The starting design was a nanobody modeled against a DUF3224 domain-containing protein from Alteromonas. All structures and binding outcomes described here were computed, and none was measured. Residues are numbered sequentially along each chain, not by an antibody scheme.

Target: MKKIVGEFDVELNPVEPTFMADDDNTVNRMTISKTYKGELSASGKGEMLSVVTPVQGSAGYVAMEIIKGSVEGKTGAFVVQHSGIMGPSGEALNIPIIPNSGSGELSGIVGSMQIKVNNGKHYYELEYGLQEPD

Starting design: QVQLQESGGGLVQAGGSLRLSCKASGINIRLSVMTWYRQAPGKERELVALITPGGYTRTVDSVKGRFTISRDNVQNTVYLEMNNLKPEDTAVYYCNALDFPDFKSYWGQGTQVTVSS

The two are predicted to dock like this:
């Protein structure tokens, strides 16, 4: 498994959710557009669906994001799934690569991504490998 | 650095009005769920009103018809217009931002609202 790091720019655009909660929970939906820079040089496109609860700091979201471009010079595409939970004891965010979603030179890509924010800038860490069929 | 700065609290007589402001820096409130909370002495912090990135608003039943949340995305500021204030509205009011690009929650320091009878 290799680990690459870099910056990304993100644009989110609110869209109307297709359902609402009947209680104090609040549903949000947004489109995702990202530009990854550095060793991952790619565009990301997807959507997120989230729920914010009435309890402070309590929320969750899921997203699907298709990433297309290059990873250390290998060109192709792959898909990541986001699962995020924010609660009283902290936050957990998992962004695995969906198995078998790789195409082109990224066929067989496996791994996961982490996102960090520092001083208003967004950073990725992509840990990945290329699996070969037996 | 993300910073949320509340203002507009103070002492007001029952039946009066106040407008709270929460100016944000370091995030774009257009992409956040902005929430006002309040905490009265001896009570748990409770949600008062929220506004979503899409512009959907919600207020709790105890302040329905009296409080209105709004925002100005250009000034990066969220507001709580409070009318017909009652002594039971006395609390410290907190601004919260759940920011989707950061996937983090941020808090202001709070502003005291005191409603005298």
């Amino acid at each position: 498994m290799k680990k690459i790091v870099g910056e990304f720019d993100v644009e989110l655009n609110p869209v109307e959710p297709t359902f609402m909660a009947d209680d104090d929970n609040t549903v949000n939906r947004m489109t995702i557009s990202k530009t990854y820079k550095g060793e991952l040089s790619a565009s990301g496109k997807g959507e997120m669906l989230s729920v914010v609860t009435p309890v402070q700091g309590s929320a969750g979201y899921v997203a699907m994001e298709i990433i297309k471009g290059s990873v250390e010079g290998k060109t192709g595409a792959f898909v990541v799934q986001h699962s995020g939970i924010m609660g009283p004891s902290g936050e957990a965010l998992n962004i695995p690569i969906i198995p078998n979603s790789g195409s082109g030179e990224l066929s067989g890509i496996v791994g996961s991504m982490q996102i960090k924010v520092n001083n208003g800038k967004h950073y990725y860490e992509l840990e990945y490998g290329l699996q070969e069929p037996d | 650095q993300v910073q949320l700065q509340e203002s507009g609290g103070g002492l007001v007589q029952a039946g009066g009005s106040l407008r709270l402001s929460c100016k944000a820096s370091g995030i774009n409130i257009r992409l956040s769920v902005m929430t006002w909370y309040r905490q009265a002495p001896g009570k748990e912090r409770e949600l008062v009103a929220l506004i979503t990135p899409g512009g959907y608003t919600r207020t709790v039943d105890s302040v329905k018809g009296r409080f209105t949340i709004s925002r100005d995305n250009v000034q990066n500021t969220v507001y709580l217009e409070m009318n017909n204030l009652k002594p039971e509205d006395t609390a410290v009011y907190y601004c919260n931002a759940l920011d989707f690009p950061d996937f983090k929650s941020y808090w202001g320091q709070g502003t005291q609202v005191t409603v005298s009878s």

The nanobody lay across the target's strands and adjoining loops. In CDR3, F100 rested on target N28, M30, M48 and S50, F103 lay against the patch around Y61 and M86, and P101 and D102 hydrogen-bonded to H122. In CDR1, L31 and V33 met target L12 and V52, respectively. CDR2 covered target P14, M20 and D24 to T26, while framework residues reached target P54 and Q56.

The first variant carried F100->L, and by the model's reckoning it bound about as well as the starting design. Leucine kept target N28 and M30 but no longer reached M48 or S50. Binder R30 gained hydrogen bonds to target L12 and N13, while contacts with target V52, P54 and Q56 fell away. Gains and losses may have canceled, and the mutation was not kept.

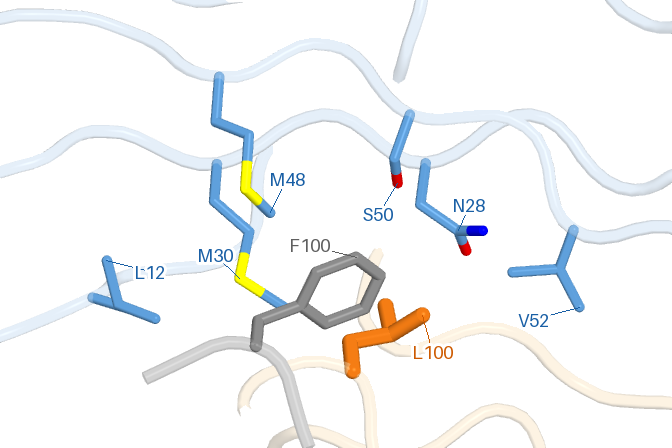
F100->L near target N28, M30, M48 and S50, with the old side chain gray, the new one orange and target residues blue. Throughout, dashed lines are the polar contacts of just the one model drawn; only those that persist from model to model count as bonds in the text.

L50->W/F100->S came out as a predicted loser for binding, and the model could not place it reliably. L50, in CDR2, had only grazed target T26, whereas F100 had covered a largely nonpolar patch. Tryptophan may have crowded the first site, or serine may have left the second bare.

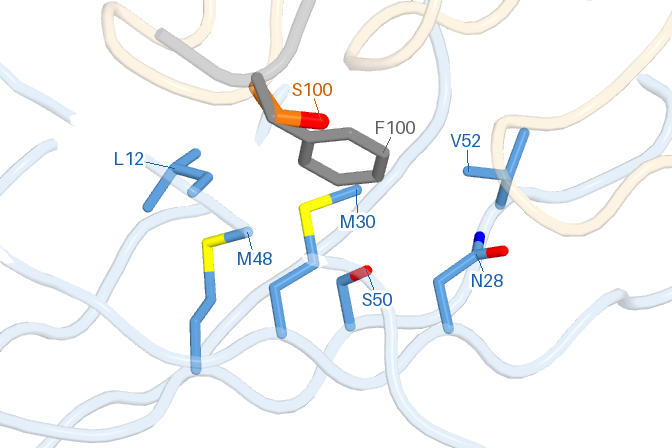
F100->S beside target N28, M30, M48 and S50.

The V33->L/R58->W/S105->I form was expected to grip the target less tightly, and it too lacked a dependable pose. V33 had rested on target V52, and S105 had brushed G57 and M86. R58 had hydrogen-bonded to target T26 and the backbone of D24 and N25, a network that tryptophan would struggle to reproduce, although any of the mutations could have been responsible.

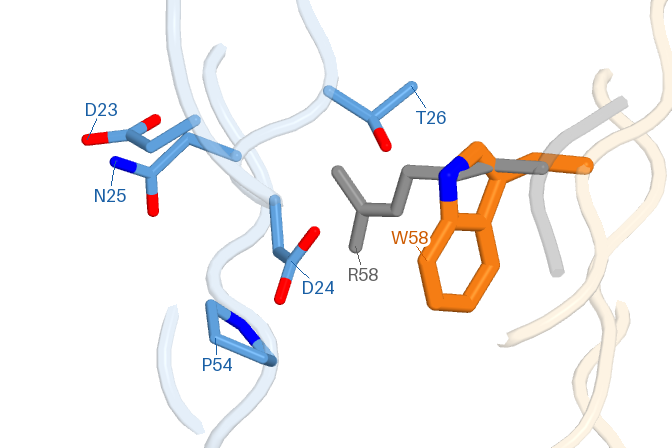
R58->W beside target D23 through T26.

For R58->Q/F100->Y/P101->L, the prediction was unfavorable, with no trustworthy complex to inspect. Glutamine removed a positive charge beside the target's acidic loop, tyrosine brought a hydroxyl toward target M30 and M48, and leucine replaced a rigid proline that had touched L12. These possible costs could not be separated.

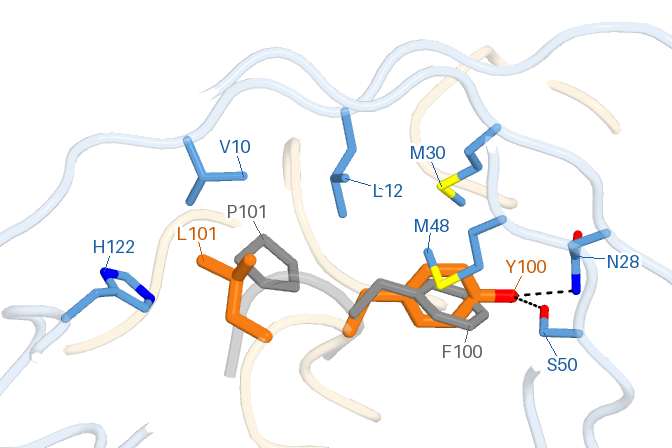
F100->Y/P101->L with target L12, M30, M48 and H122.

Per the model, T52->N probably left affinity about where it was. This CDR2 threonine had made only glancing contact with target T26 and N28, and asparagine formed a hydrogen bond to N28. Such a bond can be worth little when it replaces bonds to water. The starting design remained the best so far.

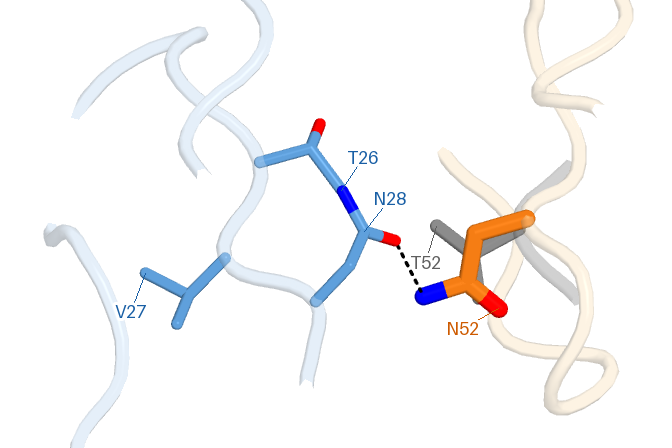
T52->N next to target T26, V27 and N28.

The S105->D variant was predicted to bind far more strongly than the starting design. The aspartate itself only skimmed target Q56 and G57, so its direct contacts did not explain the gain. The interface shifted, however: binder F103 gained packing against target M48, S50 and A59, while binder V33, Y37 and L47 lost their contacts. Aspartate may have favored a better-seated CDR3. This became the best design so far.

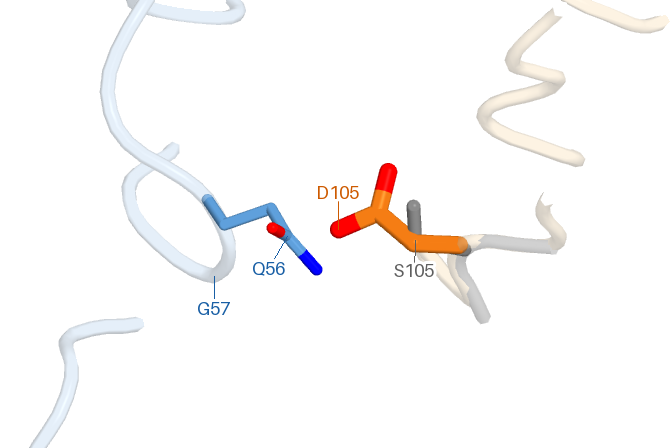
S105->D near target Q56 and G57, with the old binder laid onto the new pose.

On that background, Y56->R made a weaker binder by the model's reckoning. The CDR2 tyrosine had lain against target M20, and arginine traded that contact for a hydrogen bond to the backbone of V27. Binder F103 also slipped off target M48 and S50. The lost packing may have outweighed the contacts gained elsewhere, and tyrosine stayed.

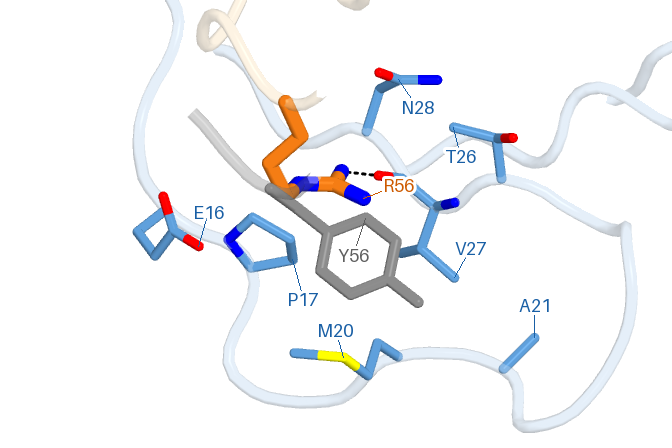
Y56->R among target E16, M20 and V27.

F100->L, now tried alongside D105, counted as a predicted loss. Phenylalanine in this pose touched target N28, M30, M48 and V52, while leucine held only N28 and M30. A new contact between binder L31 and target M30 apparently did not compensate. A mutation that had been neutral earlier was thus costly in a different setting.

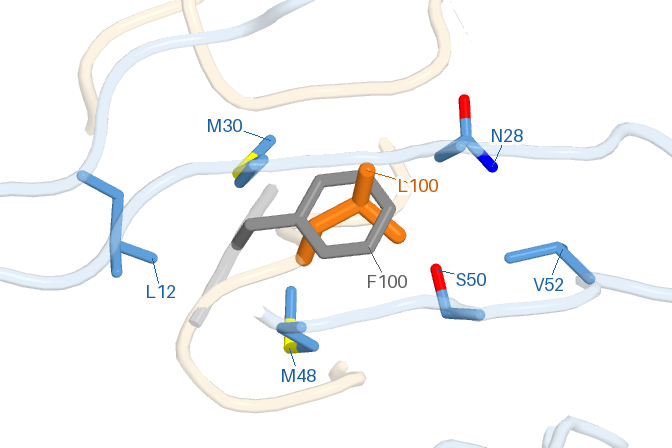
F100->L facing target N28, M30, M48 and V52.

The G54->V/P101->K form gripped the target more tightly in the prediction. In CDR2, valine packed against target P14 and V15, where glycine had offered almost nothing. In CDR3, lysine kept the contact with target L12, lay along H122 and hydrogen-bonded to it through the backbone, although binder D102 lost its own bond to H122. Both mutations added packing, so neither could claim the gain alone. The pair was carried forward.

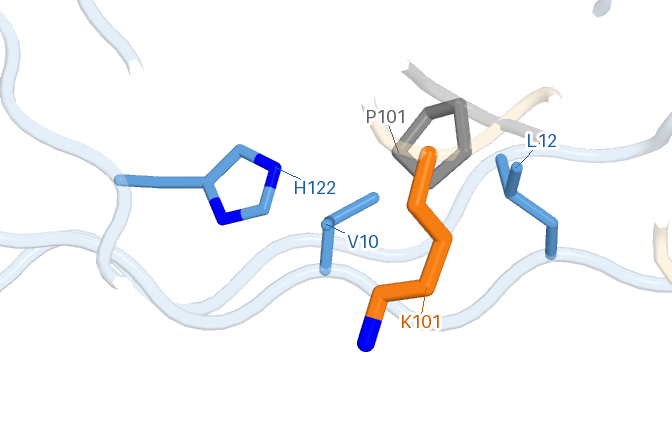
P101->K alongside target V10, L12 and H122.

Next came I29->V/L98->F/F100->L, for which the computed effect was favorable. Position 29, in CDR1, had no lasting target contact before or after. In CDR3, F98 extended from target V52 to G57 and A59, while L100 again gave up M48 and V52. Binder K101 reached target V10, and the hydrogen bond to H122 passed back to D102. A larger residue at 98 may have complemented a smaller one at 100, though no variant isolated that pairing. All three mutations entered the best design so far.

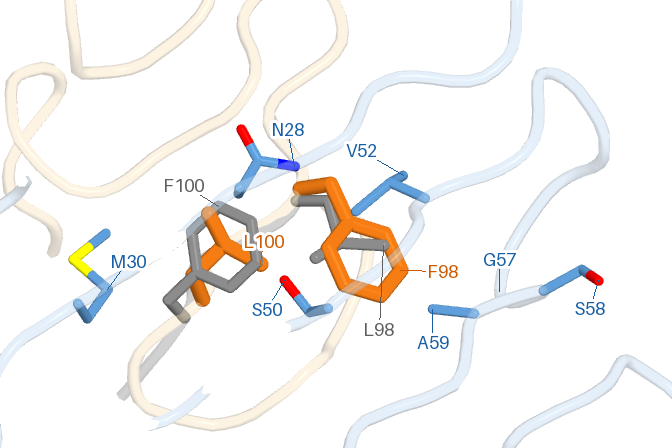
L98->F/F100->L against target N28, M30, V52, G57 and A59.

According to the model, F103->M probably did not alter affinity much. Methionine retained target Y61 and M86 but let go of M48, S50 and A59, which suggested that the first pair mattered more for this position. With no gain, phenylalanine was retained.

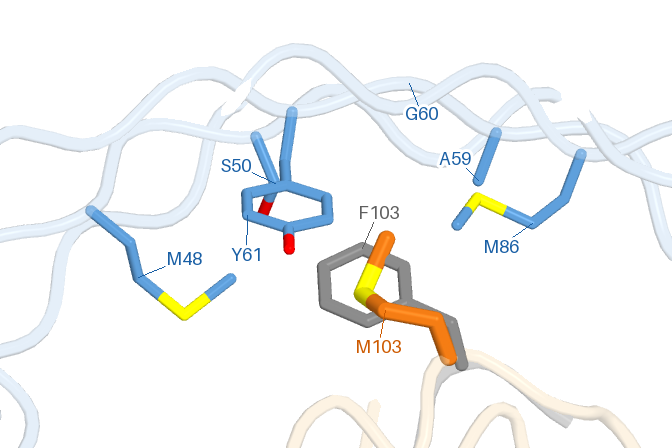
F103->M near target M48, S50, A59, Y61 and M86.

The Y56->R/F103->M variant was likewise expected to bind about as strongly as the best design so far. Methionine made the same reduced contacts, and arginine this time stayed against target M20. Its long aliphatic stem may have stood in for the tyrosine ring. Neither mutation was adopted.

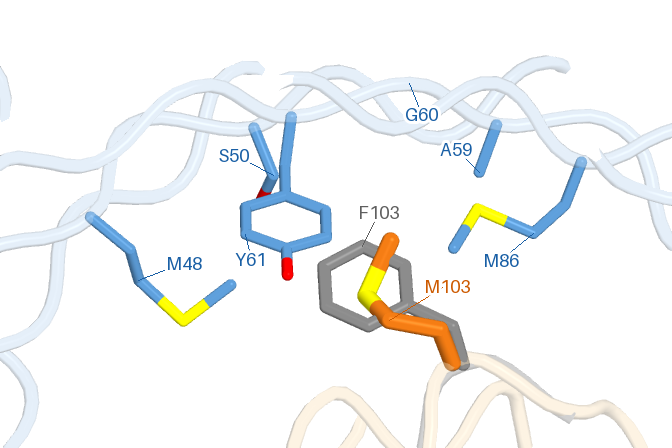
F103->M, from the Y56->R/F103->M variant, with target M48, A59, Y61 and M86.

By the model's reckoning, L100->G/D102->E was a weaker binder than the best design so far. Glycine abandoned the packing on target N28 and M30, and the longer glutamate still touched V117 but missed the hydrogen bond to H122. Binder R30 also lost target N13 and P14. An emptied site, a misplaced carboxylate or a looser loop could each have contributed.

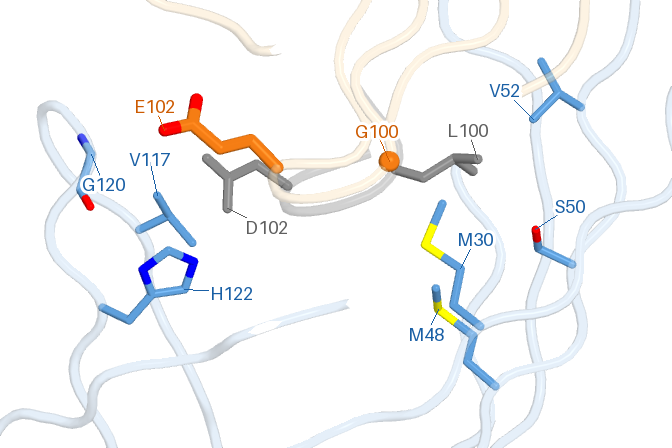
L100->G/D102->E with target M30, M48, V117 and H122.

Y56->R on its own now rated as neutral for predicted binding. Arginine kept target M20 and added a salt bridge to E16, while binder R58 lost a hydrogen bond to the backbone of target D22. The new charge pair brought no net benefit, and the mutation was set aside.

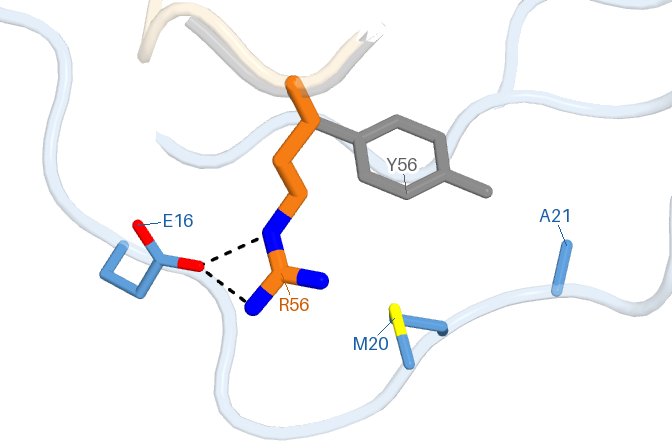
Y56->R beside target E16, M20 and A21.

The T52->N/Y56->R/F103->M form was modeled as holding the target less tightly. R56 touched target M20 and paired with E16, and M103 kept Y61 and M86. Because those two mutations had been neutral together, the difference pointed to T52->N. Threonine by now packed against target T26, and asparagine surrendered that for faint contact with V27 and N28. The earlier tolerance of asparagine may have reflected how little threonine then contributed.

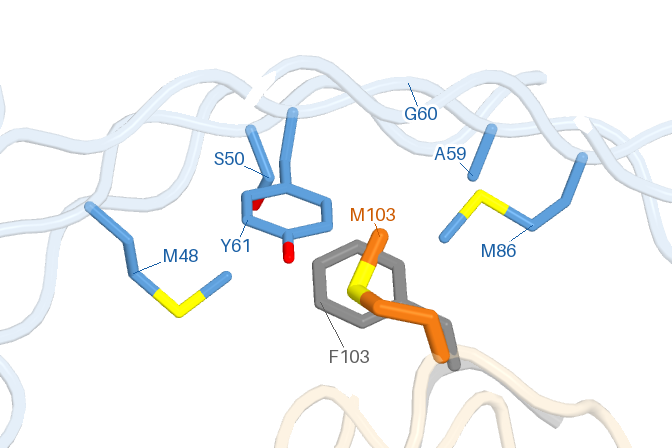
F103->M, from the T52->N/Y56->R/F103->M variant, near target M48, Y61 and M86.

The computed verdict on L31->F was unfavorable. Leucine in CDR1 had fitted among target L12, P14 and M30, and phenylalanine kept L12 and P14 but lost M30. The branched side chain seemed to suit this spot better than a larger, flat ring, and it stayed.

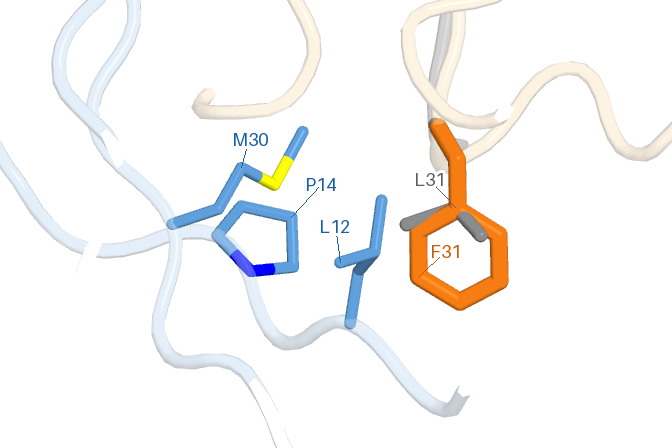
L31->F among target L12, P14 and M30.

Per the model, V33->F/Y56->G/F103->W probably lowered affinity sharply, and no reliable pose emerged. The variant enlarged the side chains facing target V52 and the Y61 and M86 patch, and removed the one covering M20. Crowding and lost packing were both plausible causes.

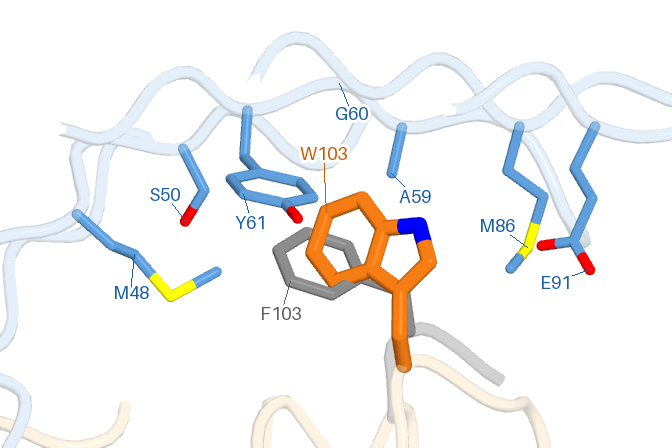
F103->W beside target M48, A59, Y61 and M86.

The V54->N/L100->F/D105->S variant was predicted to bind far less strongly than the best design so far. Asparagine only brushed the target stretch from P14 to E16, where valine had packed. Serine lost the contact with target Q56 and the hydrogen bond to the G57 backbone that aspartate had by then acquired. F100 regained target V52, but CDR1 lost contacts with target L12, N13 and P14. The drop was consistent with the earlier benefit of D105, though the other mutations may have shared in it.

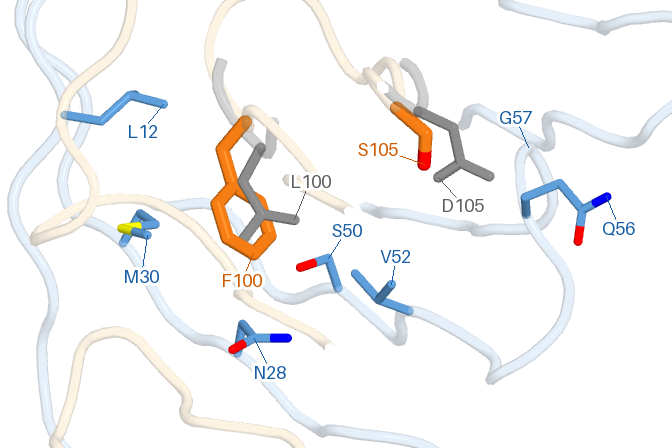
L100->F/D105->S with target N28, M30, V52, Q56 and G57.

The best design overall was therefore I29->V/G54->V/L98->F/F100->L/P101->K/S105->D. It had a confidently modeled interface and was predicted to bind far better than the start.

Final design: QVQLQESGGGLVQAGGSLRLSCKASGINVRLSVMTWYRQAPGKERELVALITPVGYTRTVDSVKGRFTISRDNVQNTVYLEMNNLKPEDTAVYYCNAFDLKDFKDYWGQGTQVTVSS

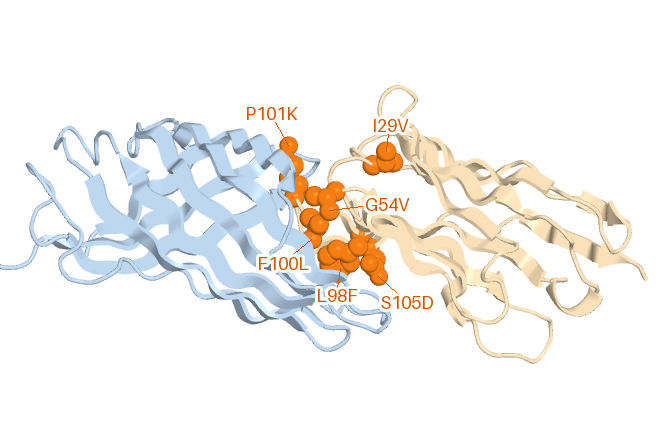
The final complex, with the target pale blue, the binder pale orange and side chains that differ from the start shown as orange spheres.

Against this target, the predictions favored a CDR3 that spread nonpolar side chains over the strands and held polar groups at their edges. The clearest single preference was aspartate at binder position 105, beside target Q56 and G57. The favored loop also had phenylalanine at 98 over target V52 and A59, leucine at 100 over N28 and M30 when accompanied by F98, and phenylalanine or methionine at 103 against Y61 and M86. Lysine at 101 and aspartate at 102 engaged the target around H122, though neither was tested alone.

Outside CDR3, the predictions favored compact side chains at binder positions 31, 52 and 54: leucine against target L12, P14 and M30, threonine against T26, and valine against P14 and V15. Position 56 was best served by a side chain that covered target M20, and arginine at 58 complemented the acidic loop from D22 to D24. They argued against a ring at 31 and, less certainly because the mutations came in groups, against glycine or serine at 100, replacing R58, or adding bulk at 33, 50 and 103. A new hydrogen bond or salt bridge was no guarantee of better predicted binding, especially when it came at the expense of packing.